Biochemist: An arginine, one of an adjacent pair on a loop, marks this site on our target, a eukaryotic peptidyl-prolyl cis-trans isomerase.

The target is: MSQVRASHLLIKHRGSRRPASRLSDNITRSKEEAIEILLGLRAKIVAGEARFEDLSVQYSDCSSGSRGGDLGPFGRGMMQKPFEDATYALQVGELSGVVDTDSGVHVILRTA

The starting binder, a nanobody, is: EVQLVESGGGLVQAGGSLRLSCVASGIIDDMDDLAWYRQPPGNERDWVATIWRETTNYADSVKGRFTVSRDNAKNTLYLQMNSLEPEDTATYYCWDFDEFIWGQGTLVTVSS

Predicted complex (target, then binder):
């Protein structure tokens, strides 16, 4: 099966499976607030006002954020299904919309 | 940052048993949203079992033979493998759905 490579920016909320991260030991924001935060960050990336990697370092609730969001290569069966399907639907270089998983809400950048 | 280390693999005869361990370190409160995957020689990684909150799920090929358990005090996830078959030969990986990380894997070889 073909592998892809992607980076992501994750904003967790109080309904996330693990509402804690490298940035906070108790995440209390609602899912709706997390989506608003994520959409604001996405807009800055699309407008060229900020780099995906820099915003991931500052804001991502995933440990990959310290590496600019890079998850490395993966194949099917390795990620949560909504995340996998969204990534495989992207062209290389393309940025996703809001992707909702049990971990939180994501924006995904397919890099290979 | 979260790290996962698998252990307990080895050579076993068909019909035998092994218990694998996955020890997590870093910022982790509970051994939740974790999975076991395996990669047979020359093949893709296959899902084996998932633990999510109080629920465990198993791939059809391992139901009734494999059991997932956890010890949150030791940050350890276990995979008890009984009635092993040669087809269970693989490198077994622990996966964290929230941190998007793998361990390095532990090899299980089941001889006929």
């Amino acid at each position: 099966m073909s592998q892809v490579r992607a980076s992501h920016l994750l904003i967790k909320h109080r309904g996330s499976r693990r509402p804690a991260s490298r940035l906070s030991d108790n995440i209390t924001r609602s899912k709706e607030e997390a989506i608003e935060i994520l959409l604001g960050l996405r807009a800055k990336i699309v407008a060229g006002e900020a780099r995906f990697e820099d915003l991931s370092v500052q804001y991502s609730d995933c440990s990959s954020g310290s590496r600019g969001g890079d998850l490395g290569p993966f194949g099917r069966g390795m990620m949560q299904k909504p995340f996998e399907d969204a990534t495989y639907a992207l062209q290389v270089g393309e940025l996703s919309g809001v992707v909702d998983t049990d971990s939180g809400v994501h924006v995904i950048l397919r890099t290979a | 940052e979260v790290q996962l280390v698998e252990s307990g693999g080895g050579l076993v005869q068909a019909g035998g048993s092994l218990r694998l361990s996955c020890v997590a370190s870093g910022i982790i409160d509970d051994m939740d949203d974790l999975a076991w995957y395996r990669q047979p020689p020359g093949n893709e990684r296959d899902w084996v079992a998932t633990i999510w909150r109080e629920t465990t799920n198993y791939a059809d090929s391992v139901k009734g033979r494999f059991t997932v358990s956890r010890d949150n005090a030791k940050n350890t996830l276990y995979l008890q493998m009984n009635s092993l078959e040669p087809e269970d030969t693989a490198t077994y990986y622990c996966w964290d759905f929230d941190e998007f990380i793998w361990g390095q894997g532990t090899l299980v070889t089941v001889s006929s």

Structural biologist: Every structure and binding outcome here is computed rather than measured. Numbering runs sequentially along each chain, with no antibody scheme.

Biochemist: Does the D98L variant bind more tightly or more loosely than the start?

Structural biologist: Far more tightly, by prediction. The start has no reliable placement, whereas Leu98 in CDR3 rests against target Arg17, Arg18 and Asp102, its backbone hydrogen-bonding to Ser103. Leucine probably covers the arginines' hydrocarbon stems without repelling Asp102. This becomes the parent sequence, which subsequent variants build on and are compared with.

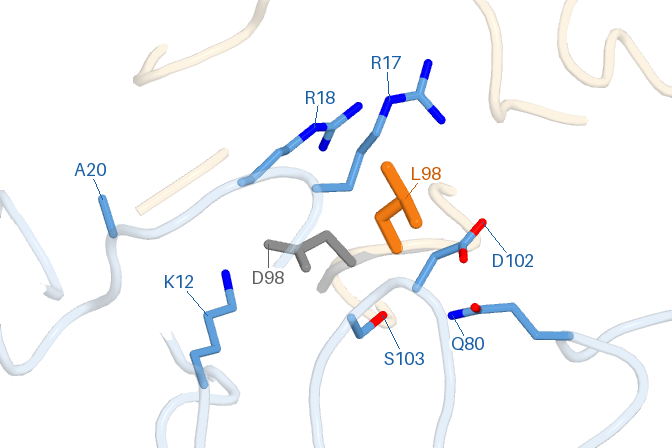
D98L, old side chain gray and new orange, with target residues including Arg17, Arg18 and Asp102 in blue. Dashes in these pictures mark polar contacts in a single prediction; the description keeps to bonds found in a majority of the models.

Biochemist: Is R53K harmful or helpful?

Structural biologist: Neither, in the model. This CDR2 position loses its salt bridge to target Asp102 but also escapes the like charge of Arg17, perhaps an even trade. The parent sequence stays.

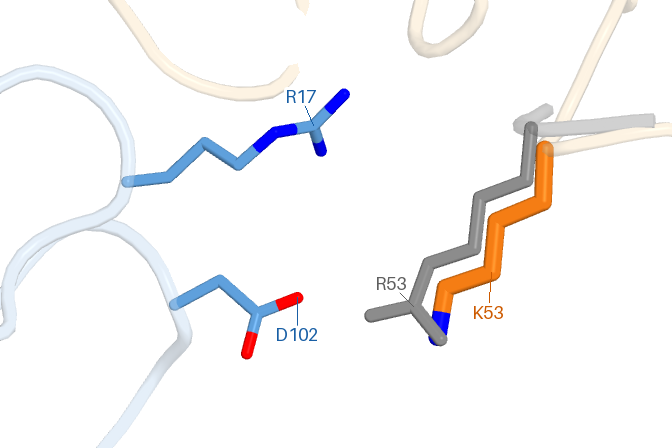
R53K with target Arg17 and Asp102.

Biochemist: Would D29W with D96T be a step backward?

Structural biologist: Yes, predicted binding worsens sharply, with no dependable pose. Binder Asp29 only grazes target Arg17, but Asp96 pairs with target Arg18. Losing that salt bridge or adding tryptophan's bulk could be responsible.

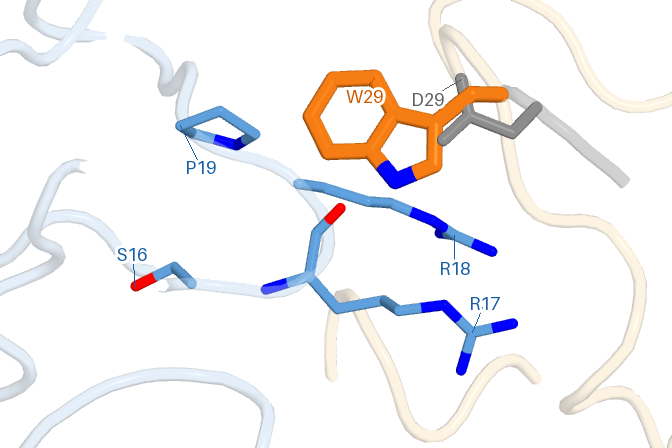
D29W overlaid on the parent pose, near target Arg17 and Arg18.

Biochemist: Does binding survive D33L and F97Q intact?

Structural biologist: Yes, it is predicted to, though neither is kept. Binder Leu33 gives up a salt bridge to target Arg17, while Gln97 hydrogen-bonds to target Met78's backbone in place of phenylalanine's packing there. Other salt bridges rearrange, and new ones to target Arg18 may compensate.

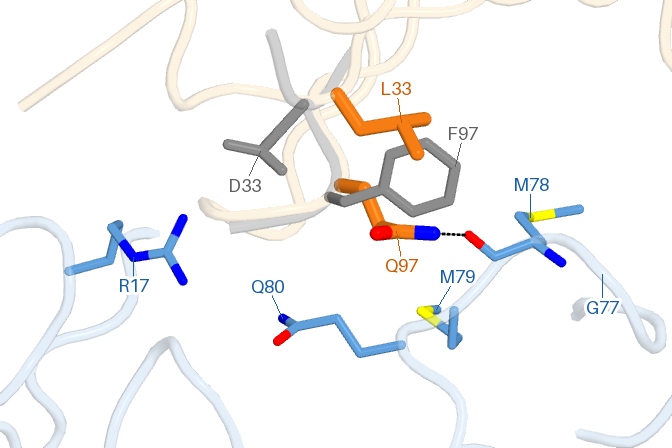
F97Q and D33L with target Arg17, Met78 and Gln80.

Biochemist: Do I28F, D29A, R53K and F97I tighten or loosen binding?

Structural biologist: They tighten it, computationally, and all enter the parent sequence. Binder Phe28 maintains packing against target Arg18, and Lys53 pairs with target Asp102 without crowding Arg17's charge. Binder Ile97 leaves target Met78 and Met79 but keeps its backbone bond to Gln80, and binder Ala29 hardly makes contact. No single substitution can take the credit.

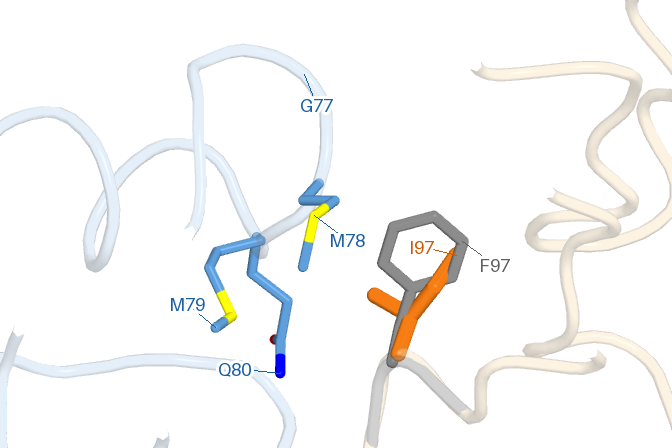
F97I with target Met78, Met79 and Gln80.

Biochemist: Are F28M, D32Q, D96H and E99Q harmful or helpful?

Structural biologist: Very harmful, the prediction suggests, and no pose is convincing. The binder's Asp32, Asp96 and Glu99 pair with target Arg17, Arg18 and Lys12 respectively, so removing their charges probably spoils the match to this basic loop.

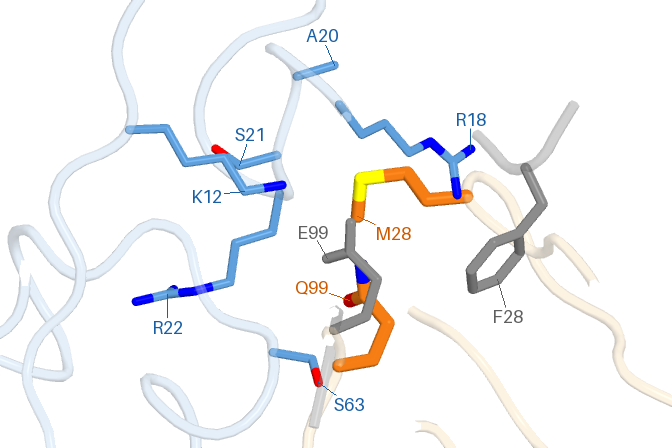
E99Q and F28M with target Lys12, Arg18 and Ala20.

Biochemist: Would I97D with L98D set the binder back?

Structural biologist: Yes, modelled binding deteriorates greatly and placement becomes uncertain. Binder Asp98 returns where leucine lies against the target's arginines and Asp102, reversing the earlier gain. Another acid beside target Gln80 may add to the cost.

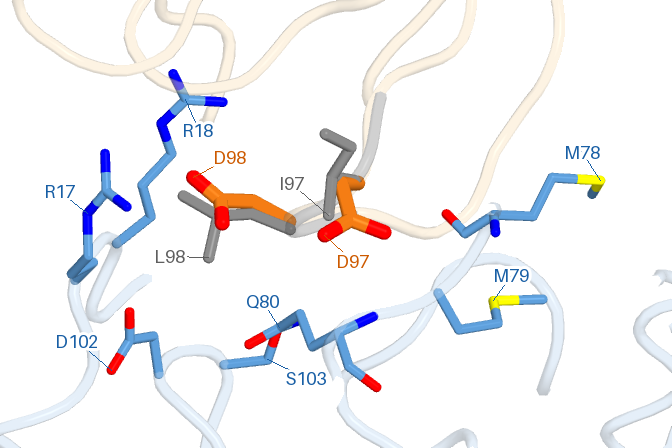
L98D and I97D overlaid on the parent pose, near target Arg18, Gln80 and Asp102.

Biochemist: Does binding withstand I27N, W95M, E99S and F100Y?

Structural biologist: No, it is predicted to weaken drastically, without a settled pose. In the parent sequence, Phe100 occupies a target pocket of His8, Cys62, Leu71, Met79, Phe83 and His106, where tyrosine's hydroxyl may fit poorly. But the residues touching target Ala20, Met78 and Lys12 change too.

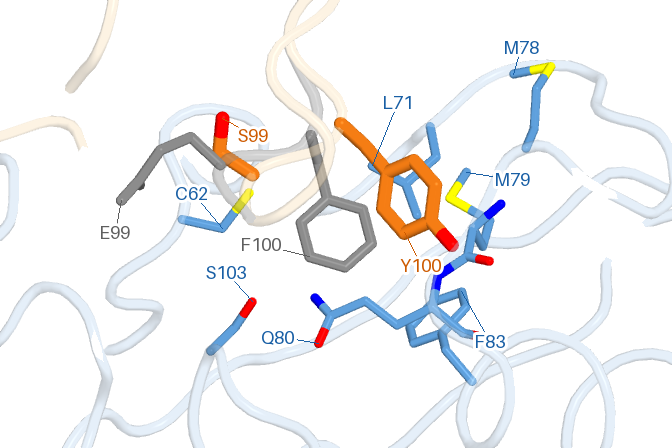
F100Y and E99S overlaid on the parent pose, near target Cys62, Leu71 and Phe83.

Biochemist: Is binding tighter or looser with F28I, W95I, E99D and F100L?

Structural biologist: Much looser, as modelled. Binder Leu100 no longer reaches target His8, Phe83 or His106, and binder Ile28 and Ile95 make no lasting contact. Although Asp99 still pairs with target Lys12, shrinking the aromatics probably sacrifices too much packing.

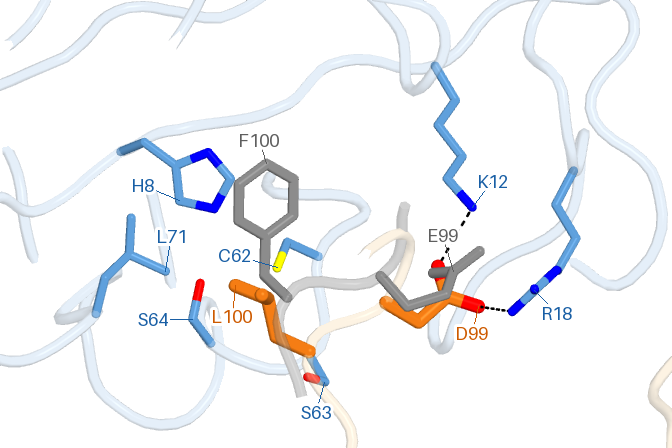
F100L and E99D with target His8, Lys12 and Leu71.

Biochemist: Do F100Q and I101Y hurt or help?

Structural biologist: They hurt predicted binding badly, leaving no trustworthy pose. Binder Ile101 merely brushes target Ser63, so the likelier cause is polar glutamine replacing the ring in a largely hydrophobic pocket.

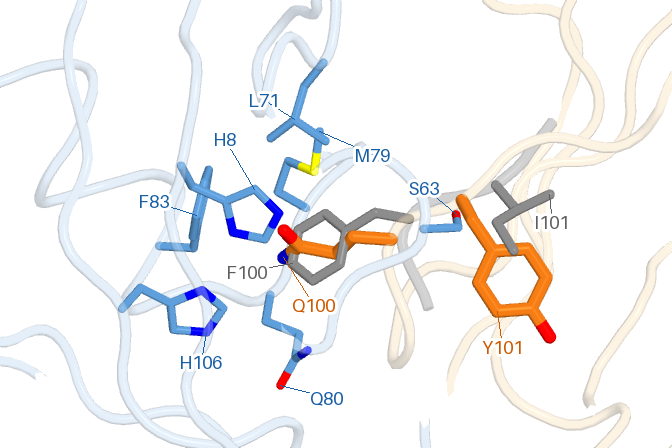
F100Q and I101Y with target Ser63, Leu71 and Phe83.

Biochemist: Would E54G be a step backward?

Structural biologist: No, the prediction is more like standing still. Neither side chain at this CDR2 position steadily touches the target, and the parent sequence keeps glutamate.

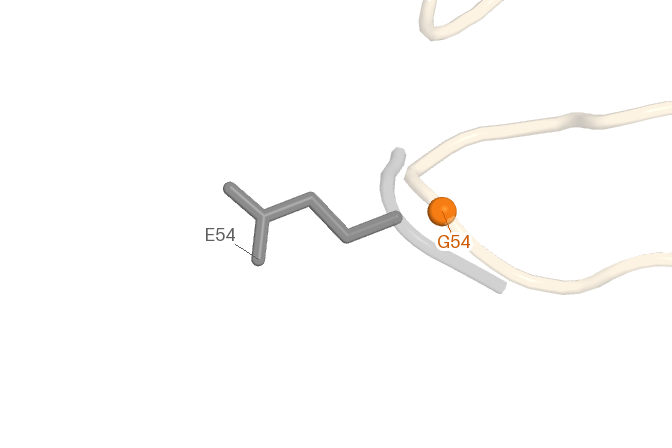
E54G, with no target residue close enough to draw.

Biochemist: Does binding come through I27M and M31F intact?

Structural biologist: No, it weakens in the model. Binder position 27 shifts from target Ala20 to Asp25, while position 31 stays out of steady contact. These contacts don't clearly explain the loss.

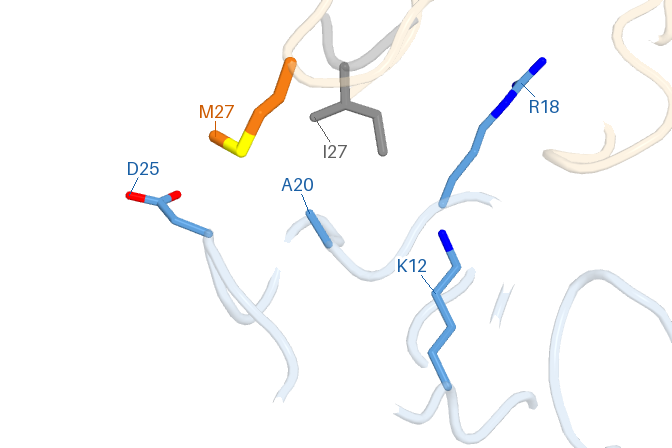
I27M with target Ala20 and Asp25.

Biochemist: Does the variant with D32Y and D33E hold more tightly or more loosely?

Structural biologist: More loosely, by prediction. Binder Tyr32 forfeits a salt bridge to target Arg17, and Glu33 pairs with that arginine instead of target Arg18. CDR1 probably misses the negative charge.

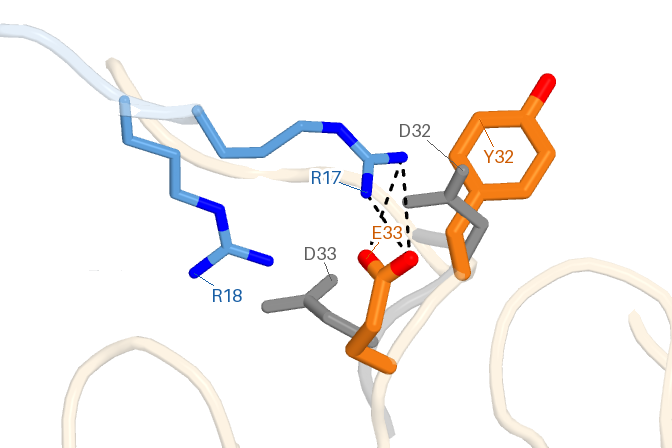
D33E and D32Y with target Arg17 and Arg18.

Biochemist: Is combining F28N, L98E, E99Q and I101Q harmful or helpful?

Structural biologist: Severely harmful, computationally, with no clear docking position. Binder Glu98 would put an acid near target Asp102, Gln99 cannot form a salt bridge with target Lys12, and Asn28 removes the ring lying on target Arg18. Any could contribute.

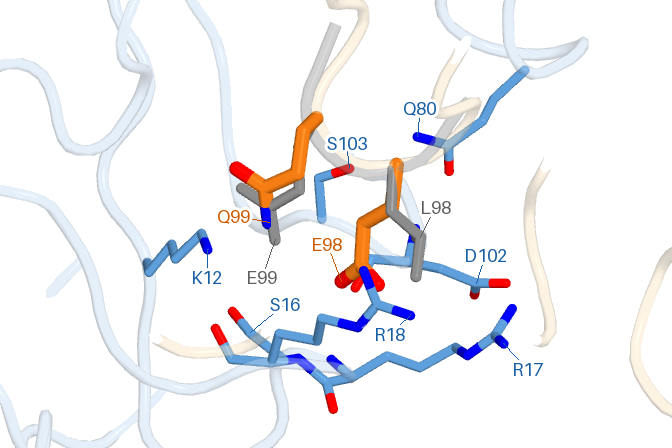
L98E and E99Q overlaid on the parent pose, near target Lys12, Arg18 and Asp102.

Biochemist: Would I27P with F28L lose ground?

Structural biologist: Yes, expected binding worsens. Binder Leu28 still touches target Arg18, adding a backbone bond there and contact with Pro19, but Pro27 lets go of target Ala20. Proline may also constrain CDR1 unfavorably.

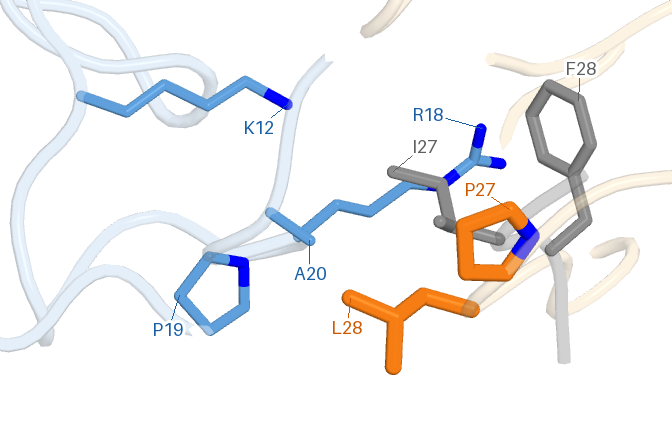
F28L and I27P with target Arg18, Pro19 and Ala20.

Biochemist: Does binding survive I101Q?

Structural biologist: Yes, intact in the prediction. Binder Gln101 gains a hydrogen bond to target Ser63, which may merely replace one to water. The parent sequence is unchanged.

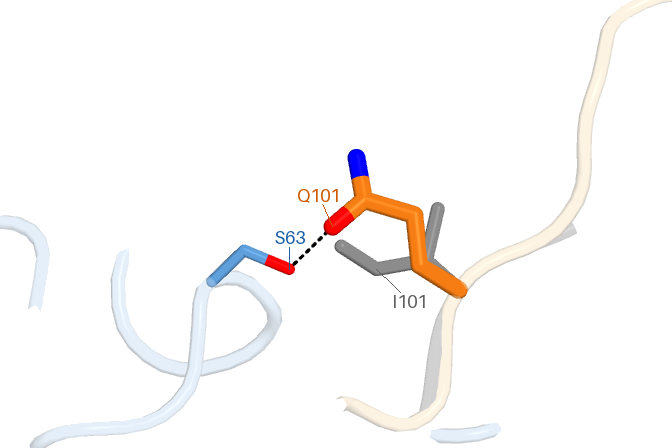
I101Q with target Ser63.

Biochemist: Do M31V and L98I make binding tighter or looser?

Structural biologist: Tighter, as predicted, and both are kept. Binder Ile98 retains contact with target Arg17 and Arg18 and the backbone bond to Ser103, now packing against Ser103 instead of Asp102. Binder Val31 has no stable contact, but nearby Phe28 gains target Pro19 and Ala20. Either substitution might improve the fit.

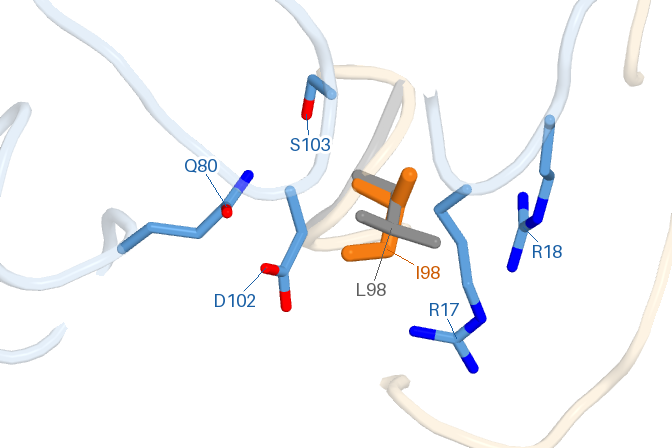
L98I with target Arg17, Arg18, Asp102 and Ser103.

Biochemist: Which design is best overall?

Structural biologist: That one, carrying I28F, D29A, M31V, R53K, F97I and D98I, is predicted to bind far better than the start.

Its sequence is: EVQLVESGGGLVQAGGSLRLSCVASGIFADVDDLAWYRQPPGNERDWVATIWKETTNYADSVKGRFTVSRDNAKNTLYLQMNSLEPEDTATYYCWDIIEFIWGQGTLVTVSS

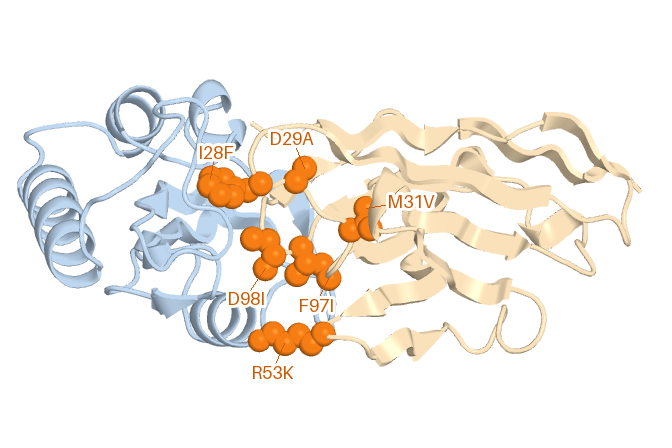
The final complex, target pale blue and binder pale orange, with side chains that differ from the start as orange spheres.

Biochemist: What does this target want from a binder?

Structural biologist: The predictions most clearly favor leucine or isoleucine at binder position 98, against the target's arginines. From combined substitutions, they also appear to favor Phe100 in the pocket, Trp95 on target Met78 and Met79, and Ile27 and Phe28 along the target loop around Ala20. Binder acids at 30, 32, 33, 96 and 99 complement target Lys12, Arg17 and Arg18, while Lys53 meets target Asp102.

Binder positions 54 and 101 tolerate the single substitutions tried. The predictions argue against an acid at 98 and, less directly, against stripping the salt-bridging acids or replacing the aromatics at 95 and 100 with smaller or more polar side chains.